# Fitting an antibody to a strand surface of an ArsR-family regulator

Exposed strands pose a mixed chemical problem: a binder must cover hydrophobic side chains while accommodating the backbone groups and charges beside them. Here the strands belong to a bacterial DNA-binding transcriptional regulator of the ArsR family, and the binder is an antibody Fv. None of these antibodies has been made or assayed; structures and binding effects alike are predictions.

Target sequence: MEARPSELDKVFKALADPGRRRLLDQLHQDNGQTLSALCEHMDMTRQAVTQHLQLLEDANLVAVVWQGREKLHYLNPVPLHEIHARWISKFERKRLGVLRDLKLKLEGDGDEKT

Starting Fv: VH: QVQLQESGPGLVKPSETLSLTCTVSGFSISSYYLHWVRQAPGKGLEWLGVIDVEGSTFYNTPFTSRLTISVDTSKNQFSLKLSSVTAADTAVYYCARNDDTYLGHWGQGTLVTVSS VL: EIVLTQSPDFQSVTPKEKVTITCRASQSVIKLLHWYQQKPDQSPKLLIKHASELQSGIPSRFSGSGSGTDFTLTINSLEAEDAATYYCQQAFNRQWTFGQGTKLEIK

The two are predicted to dock like this:
């Protein structure tokens, strides 16, 4: 059975490009920039930056905010937090469980004297 | 003085196209993003979409196939067209100006009824 | 889509009481959350911008607080003219959304 693309798959695909990661780093440094301002920091065409920003927005890694006559681009870390909560915390919980089991085994030997 | 005023037919037949115009004064429509919002009788506010000064639009997802927003800079007007209307499209329609990140100036609203 | 859930949907209140209305976003909107007041047969009117900034001309009994996902509108001493429906609205992404509304009536 073929899996459908998930919202999480969009995030991984969006992060797989160095140019898109540089855009996210730029927004981390100075959040809420126009397309023109972002283009001043990139070594690609305005059209390429626009396409990258669309992919980042589709993955919910960038939010577009209309302010007056401007479009501002904001880094949205929510999808990254979800990756962290789903996998990184899971792996660390398993490791902590192993250490807790070892601690209980070692303390059980000592506590049996009392 | 900033003003927005909706105008258009108050009655539209089912399956036809709802068409409204917002006439603005006290500012140039080329200087602000402009929005349409509607409110069905007794219901909450529903954001429809926005148009920028270059004619680029973004529509609320349920309306992407039926909604067209356009601008006429020479008349200082922007418009809404909603195709294939049903009774569910009966609402007060508001135009509004994007001030900062919010809608600071609203038209008075115009009721459009979809009925045979 | 960012869903905004207001509470309560409806409240009947006595003049001079403190009223609190909440708005919860389905994901962080940072401080890009605004409050509007709508009286019967009128257009919405901006009350609070950026979660906590009082709009010019709005009485100081209105205040707002919050950031991220949880926001509150407070009316410190309710007056009869405050009977209206109140909406929160987020502007963090292109697809703007409003809360479902909170209707306040005077007892």

Numbering runs sequentially along each chain. The site includes the target's strand residues A63 to Q67, a turn at G68 and R69, and the returning strand with K71 and Y74. Each round is compared with the template, the best design so far.

## Round 1: heavy-chain H35L

Heavy-chain H35L is predicted to impair binding severely. The histidine lies against target W66, whereas the leucine variant cannot be placed reliably on the target. Hydrophobicity alone seems insufficient here, and the flat ring or its polarity may matter.

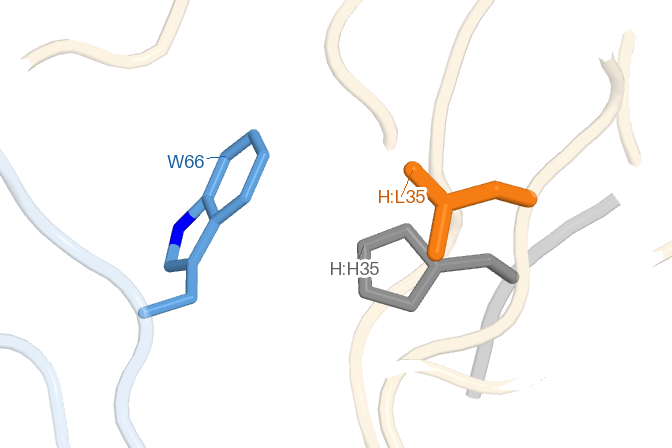
Heavy-chain H35L beside target W66, with the old side chain gray, the new one orange and target residues blue. Each close-up shows one of several predicted models, with close polar atoms joined by dashes; the description keeps to bonds found in a majority of the models.

## Round 2: light-chain N93L

Light-chain N93L is predicted to be tolerated, with no clear gain. The asparagine only grazes target A63 and V64, and leucine stays just as peripheral while also brushing N60 and N76. Elsewhere, heavy-chain D52 loses its salt bridge to target K71 and light-chain R94 its backbone hydrogen bond to target V64, at no apparent net cost. The template is unchanged.

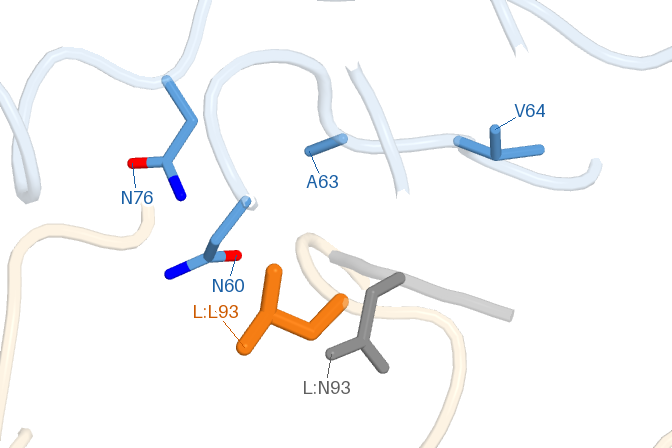
Light-chain N93L with target N60, A63, V64 and N76.

## Round 3: light-chain F92I

The light-chain F92I variant is a far poorer predicted binder. Phenylalanine covers target A63, Y74 and N76, and with isoleucine no dependable complex emerges. A shorter, branched side chain probably cannot replace the broad ring.

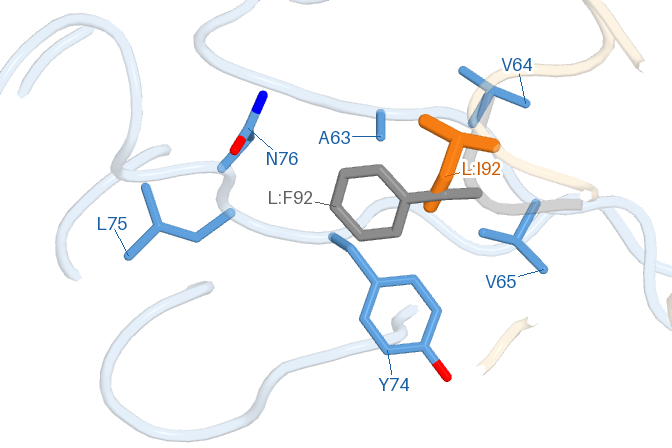
Light-chain F92I, overlaid on the template's pose, with target A63, V64, V65, Y74, L75 and N76.

## Round 4: light-chain L32F

Light-chain L32F is predicted to improve binding. Leucine reaches only target V65, while phenylalanine spans V65 and Y74. The added aromatic packing plausibly outweighs the loss of the backbone hydrogen bond between light-chain R94 and target V64. This variant becomes the template.

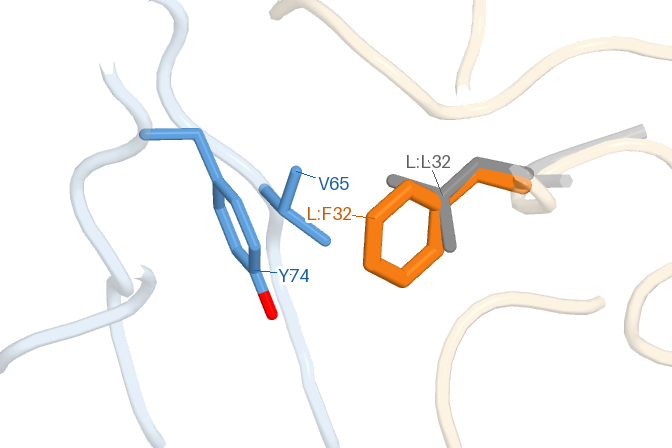
Light-chain L32F with target V65 and Y74.

## Round 5: light-chain F32S

For light-chain F32S, the predicted effect is strongly negative. The ring that covers target V65 and Y74 is gone, and the binding mode becomes uncertain. Phenylalanine outranks both leucine and serine, suggesting that this patch rewards a large nonpolar surface.

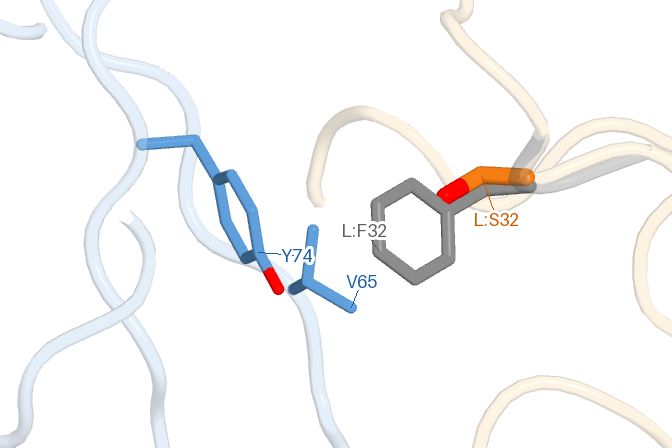
Light-chain F32S, overlaid on the template's pose, with target V65 and Y74.

## Round 6: heavy-chain Y33A

With heavy-chain Y33A, the Fv is expected to be a much weaker binder. In the template, the tyrosine rests against target W66, R69 and K71. The alanine variant has no trustworthy placement, but a methyl group presumably leaves much of that surface uncovered.

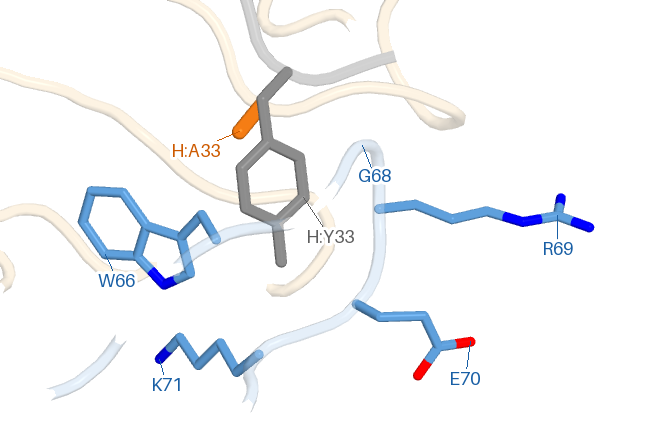
Heavy-chain Y33A with target W66, G68, R69, E70 and K71.

## Round 7: heavy-chain F58Y + light-chain R94N

Heavy-chain F58Y + light-chain R94N is predicted to be advantageous. Tyrosine keeps the phenylalanine's contact with target W66 and adds a hydrogen bond to target K71. Asparagine also stays against W66, but gives up the arginine's contact with target V64 and its salt bridge to target E57. It also removes a positive charge from beside K71.

Elsewhere, light-chain N93 gains a backbone hydrogen bond with target V64, while target K71 loses its packing with heavy-chain Y33 and its salt bridge with heavy-chain D52. Reduced repulsion and new hydrogen bonds could both contribute, so neither mutation can take the credit alone. Both enter the template.

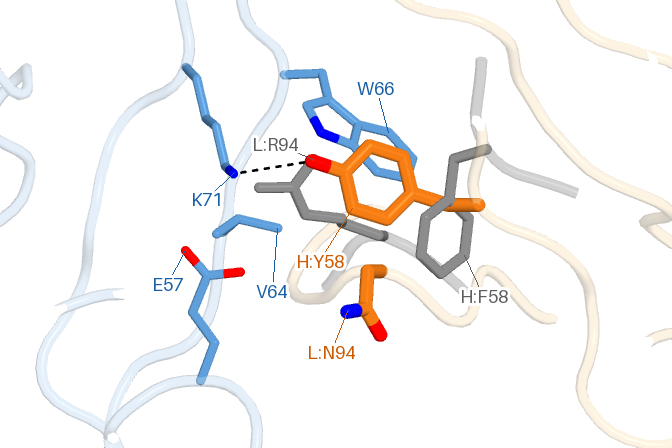
Heavy-chain F58Y + light-chain R94N with target E57, V64, W66 and K71.

## Round 8: light-chain W96M

Light-chain W96M is predicted to be highly damaging. The antibody's tryptophan presses against target W66, which methionine hardly reaches. A thin, flexible chain seems a poor substitute for the indole, even though light-chain F92 picks up a contact with target V65.

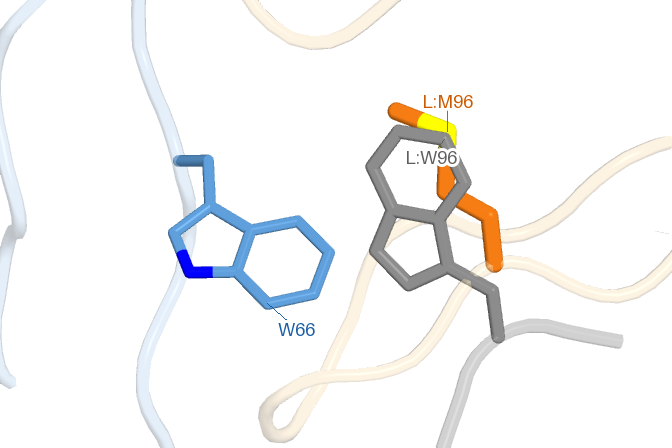
Light-chain W96M beside target W66.

## Round 9: heavy-chain N98L

Heavy-chain N98L gives a better predicted binder. Asparagine hydrogen-bonds to the backbone of target W66, whereas leucine packs against that residue. Burying an amide means stripping away its water, so nonpolar enclosure of the tryptophan may be worth more than the bond. The template now carries this leucine.

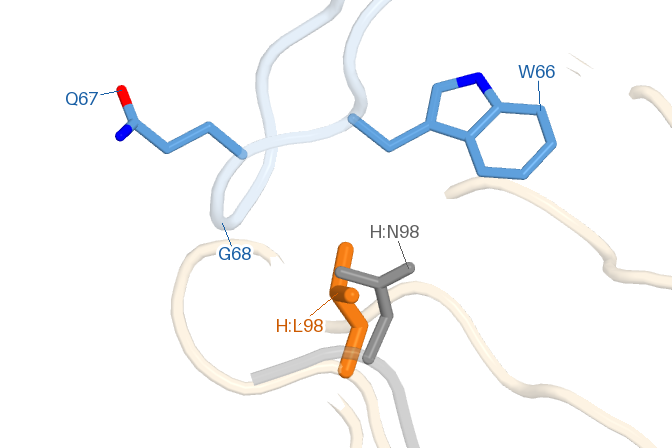
Heavy-chain N98L with target W66, Q67 and G68.

## Round 10: heavy-chain V50P

Heavy-chain V50P is predicted to impair binding greatly. Both residues contact target W66, and the variant even adds contacts from heavy-chain S30, L98 and D100 to target R69, G68 and Q67, respectively. The contacts do not explain the loss. Proline, with its constrained backbone and missing amide hydrogen, may disturb the antibody's own strand.

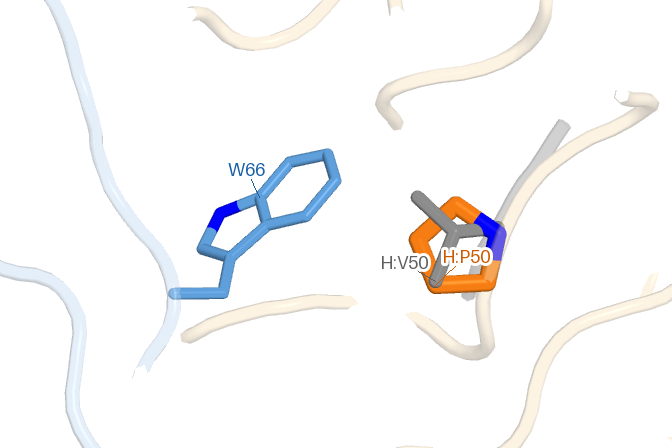
Heavy-chain V50P beside target W66.

## Round 11: heavy-chain Y58L

The heavy-chain Y58L variant is expected to be a far weaker binder. Leucine touches target W66 as tyrosine does, although heavy-chain T101 loses contact with target V65. That modest change hardly accounts for the drop; perhaps a flat ring fits the indole better than a branched chain.

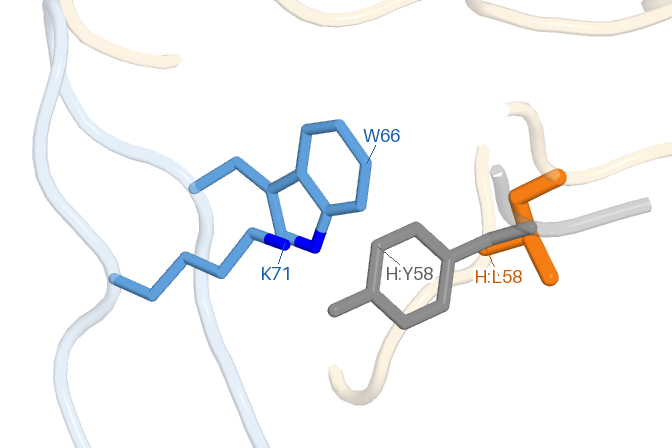
Heavy-chain Y58L with target W66 and K71.

## Round 12: light-chain F92L + N93Y

The predicted effect of light-chain F92L + N93Y is sharply negative. Leucine retains the phenylalanine's contacts with target A63 and Y74 and adds V65. Tyrosine keeps the backbone hydrogen bond to target V64 and adds packing against A63 and N76. These contacts offer no explanation. Losing the ring would fit round 3, but the tyrosine could also be responsible.

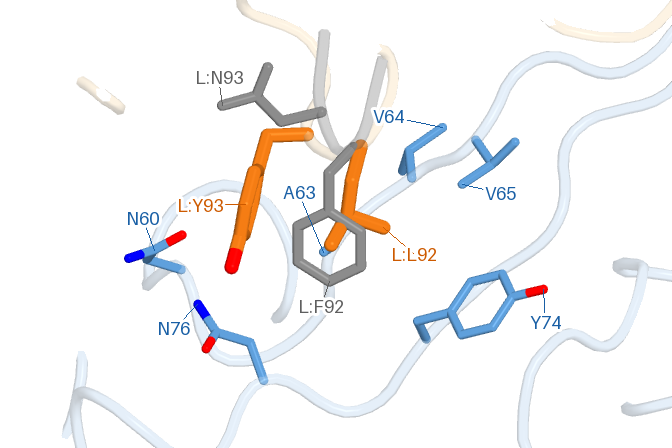
Light-chain F92L + N93Y with target N60, A63, V64, V65, Y74 and N76.

## Round 13: heavy-chain Y33A + light-chain F92P

Heavy-chain Y33A + light-chain F92P yields a much poorer predicted binder. Alanine still meets target W66 but loses R69, and proline trades target A63 and Y74 for V65. Heavy-chain H35 and W47 also lose W66, although heavy-chain D52 now touches it and forms a salt bridge with target K71. Since Y33A alone is predicted to be very damaging in round 6, the proline's share is unclear.

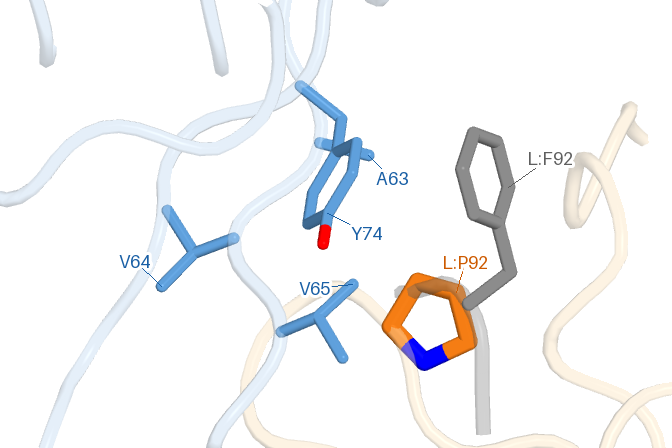
Light-chain F92P with target A63, V64, V65 and Y74.

## Round 14: heavy-chain Y58W + light-chain F92L

Heavy-chain Y58W + light-chain F92L is predicted to be severely damaging. Tryptophan preserves the contact with target W66, while leucine keeps target A63 but this time misses Y74. Target V78 passes from light-chain Q27 to light-chain S28. The missing phenylalanine is again a suspect, though the tryptophan's bulk cannot be excluded.

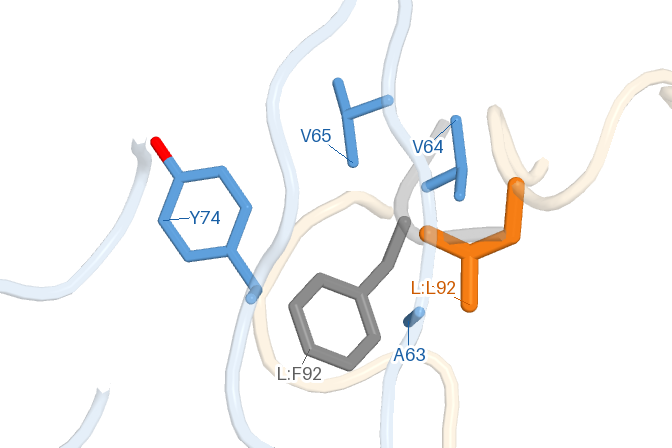
Light-chain F92L with target A63, V64, V65 and Y74.

## Round 15: heavy-chain S31E

For heavy-chain S31E, the predicted effect is roughly neutral. Serine and glutamate both merely skim target R69, and no salt bridge forms. An opposite charge at the rim apparently offers little without close pairing, and the template keeps serine.

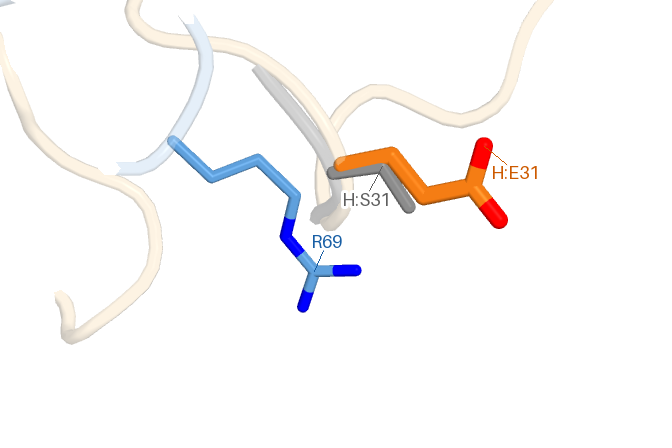
Heavy-chain S31E beside target R69.

## Round 16: heavy-chain V53D + light-chain N93Y

Heavy-chain V53D + light-chain N93Y is predicted to impair binding markedly. Valine lies against target R69, which aspartate scarcely contacts despite its complementary charge. Tyrosine loses the backbone hydrogen bond to target V64 and sits loosely near N60, A63 and N76. Heavy-chain T101 and light-chain I30 also release target V65 and Y74, respectively. The lost contacts probably outweigh a regained salt bridge between heavy-chain D52 and target K71, but the mutations' effects cannot be separated.

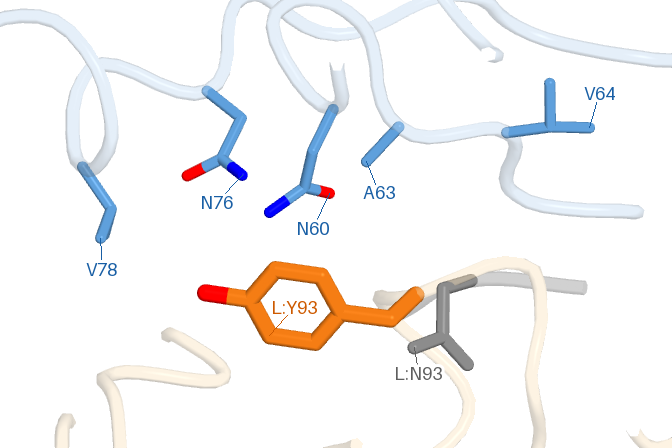
Light-chain N93Y with target N60, A63, V64, N76 and V78.

## The resulting design

The best design is the template from round 9, carrying heavy-chain F58Y + N98L and light-chain L32F + R94N. It is expected to be a far stronger binder than the starting Fv, and its interface is modelled with confidence.

Final Fv: VH: QVQLQESGPGLVKPSETLSLTCTVSGFSISSYYLHWVRQAPGKGLEWLGVIDVEGSTYYNTPFTSRLTISVDTSKNQFSLKLSSVTAADTAVYYCARLDDTYLGHWGQGTLVTVSS VL: EIVLTQSPDFQSVTPKEKVTITCRASQSVIKFLHWYQQKPDQSPKLLIKHASELQSGIPSRFSGSGSGTDFTLTINSLEAEDAATYYCQQAFNNQWTFGQGTKLEIK

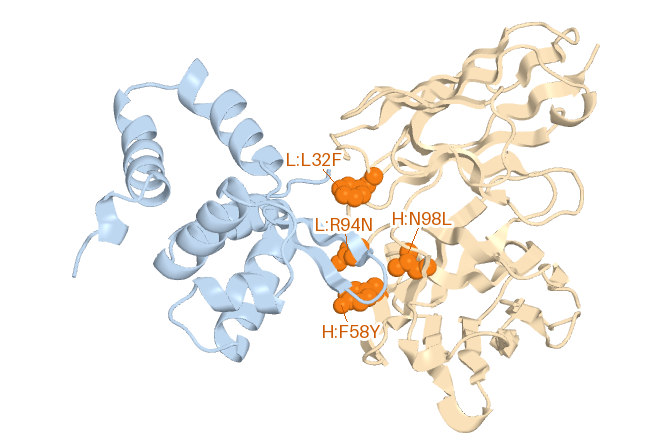
The final complex, with the target pale blue, the binder pale orange and side chains that differ from the start as orange spheres.

## What this target wants

Above all, the predictions favor enclosing target W66. Heavy-chain Y33, H35, W47, V50, Y58 and L98 surround it, together with light-chain N94 and W96. Rings are preferred at heavy-chain 33, 35 and 58 and at light-chain 96, with valine at heavy-chain 50 and leucine at heavy-chain 98. Neutral asparagine at light-chain 94 is supported only in combination with heavy-chain Y58.

They also favor aromatic cover for target A63, V65 and Y74, supplied by light-chain F32 and F92. Polar anchoring comes from heavy-chain D100, which hydrogen-bonds to target Q67 and G68, and from the backbone of light-chain N93, paired with target V64.

The predictions argue against replacing the interface rings with small or aliphatic side chains, and against proline at heavy-chain 50. Tyrosine at light-chain 93 is doubtful, though it never appears alone. Acidic residues near target R69 bring no predicted gain in the variants tried, and the final interface has no salt bridge. What the models favor here is close, largely aromatic packing.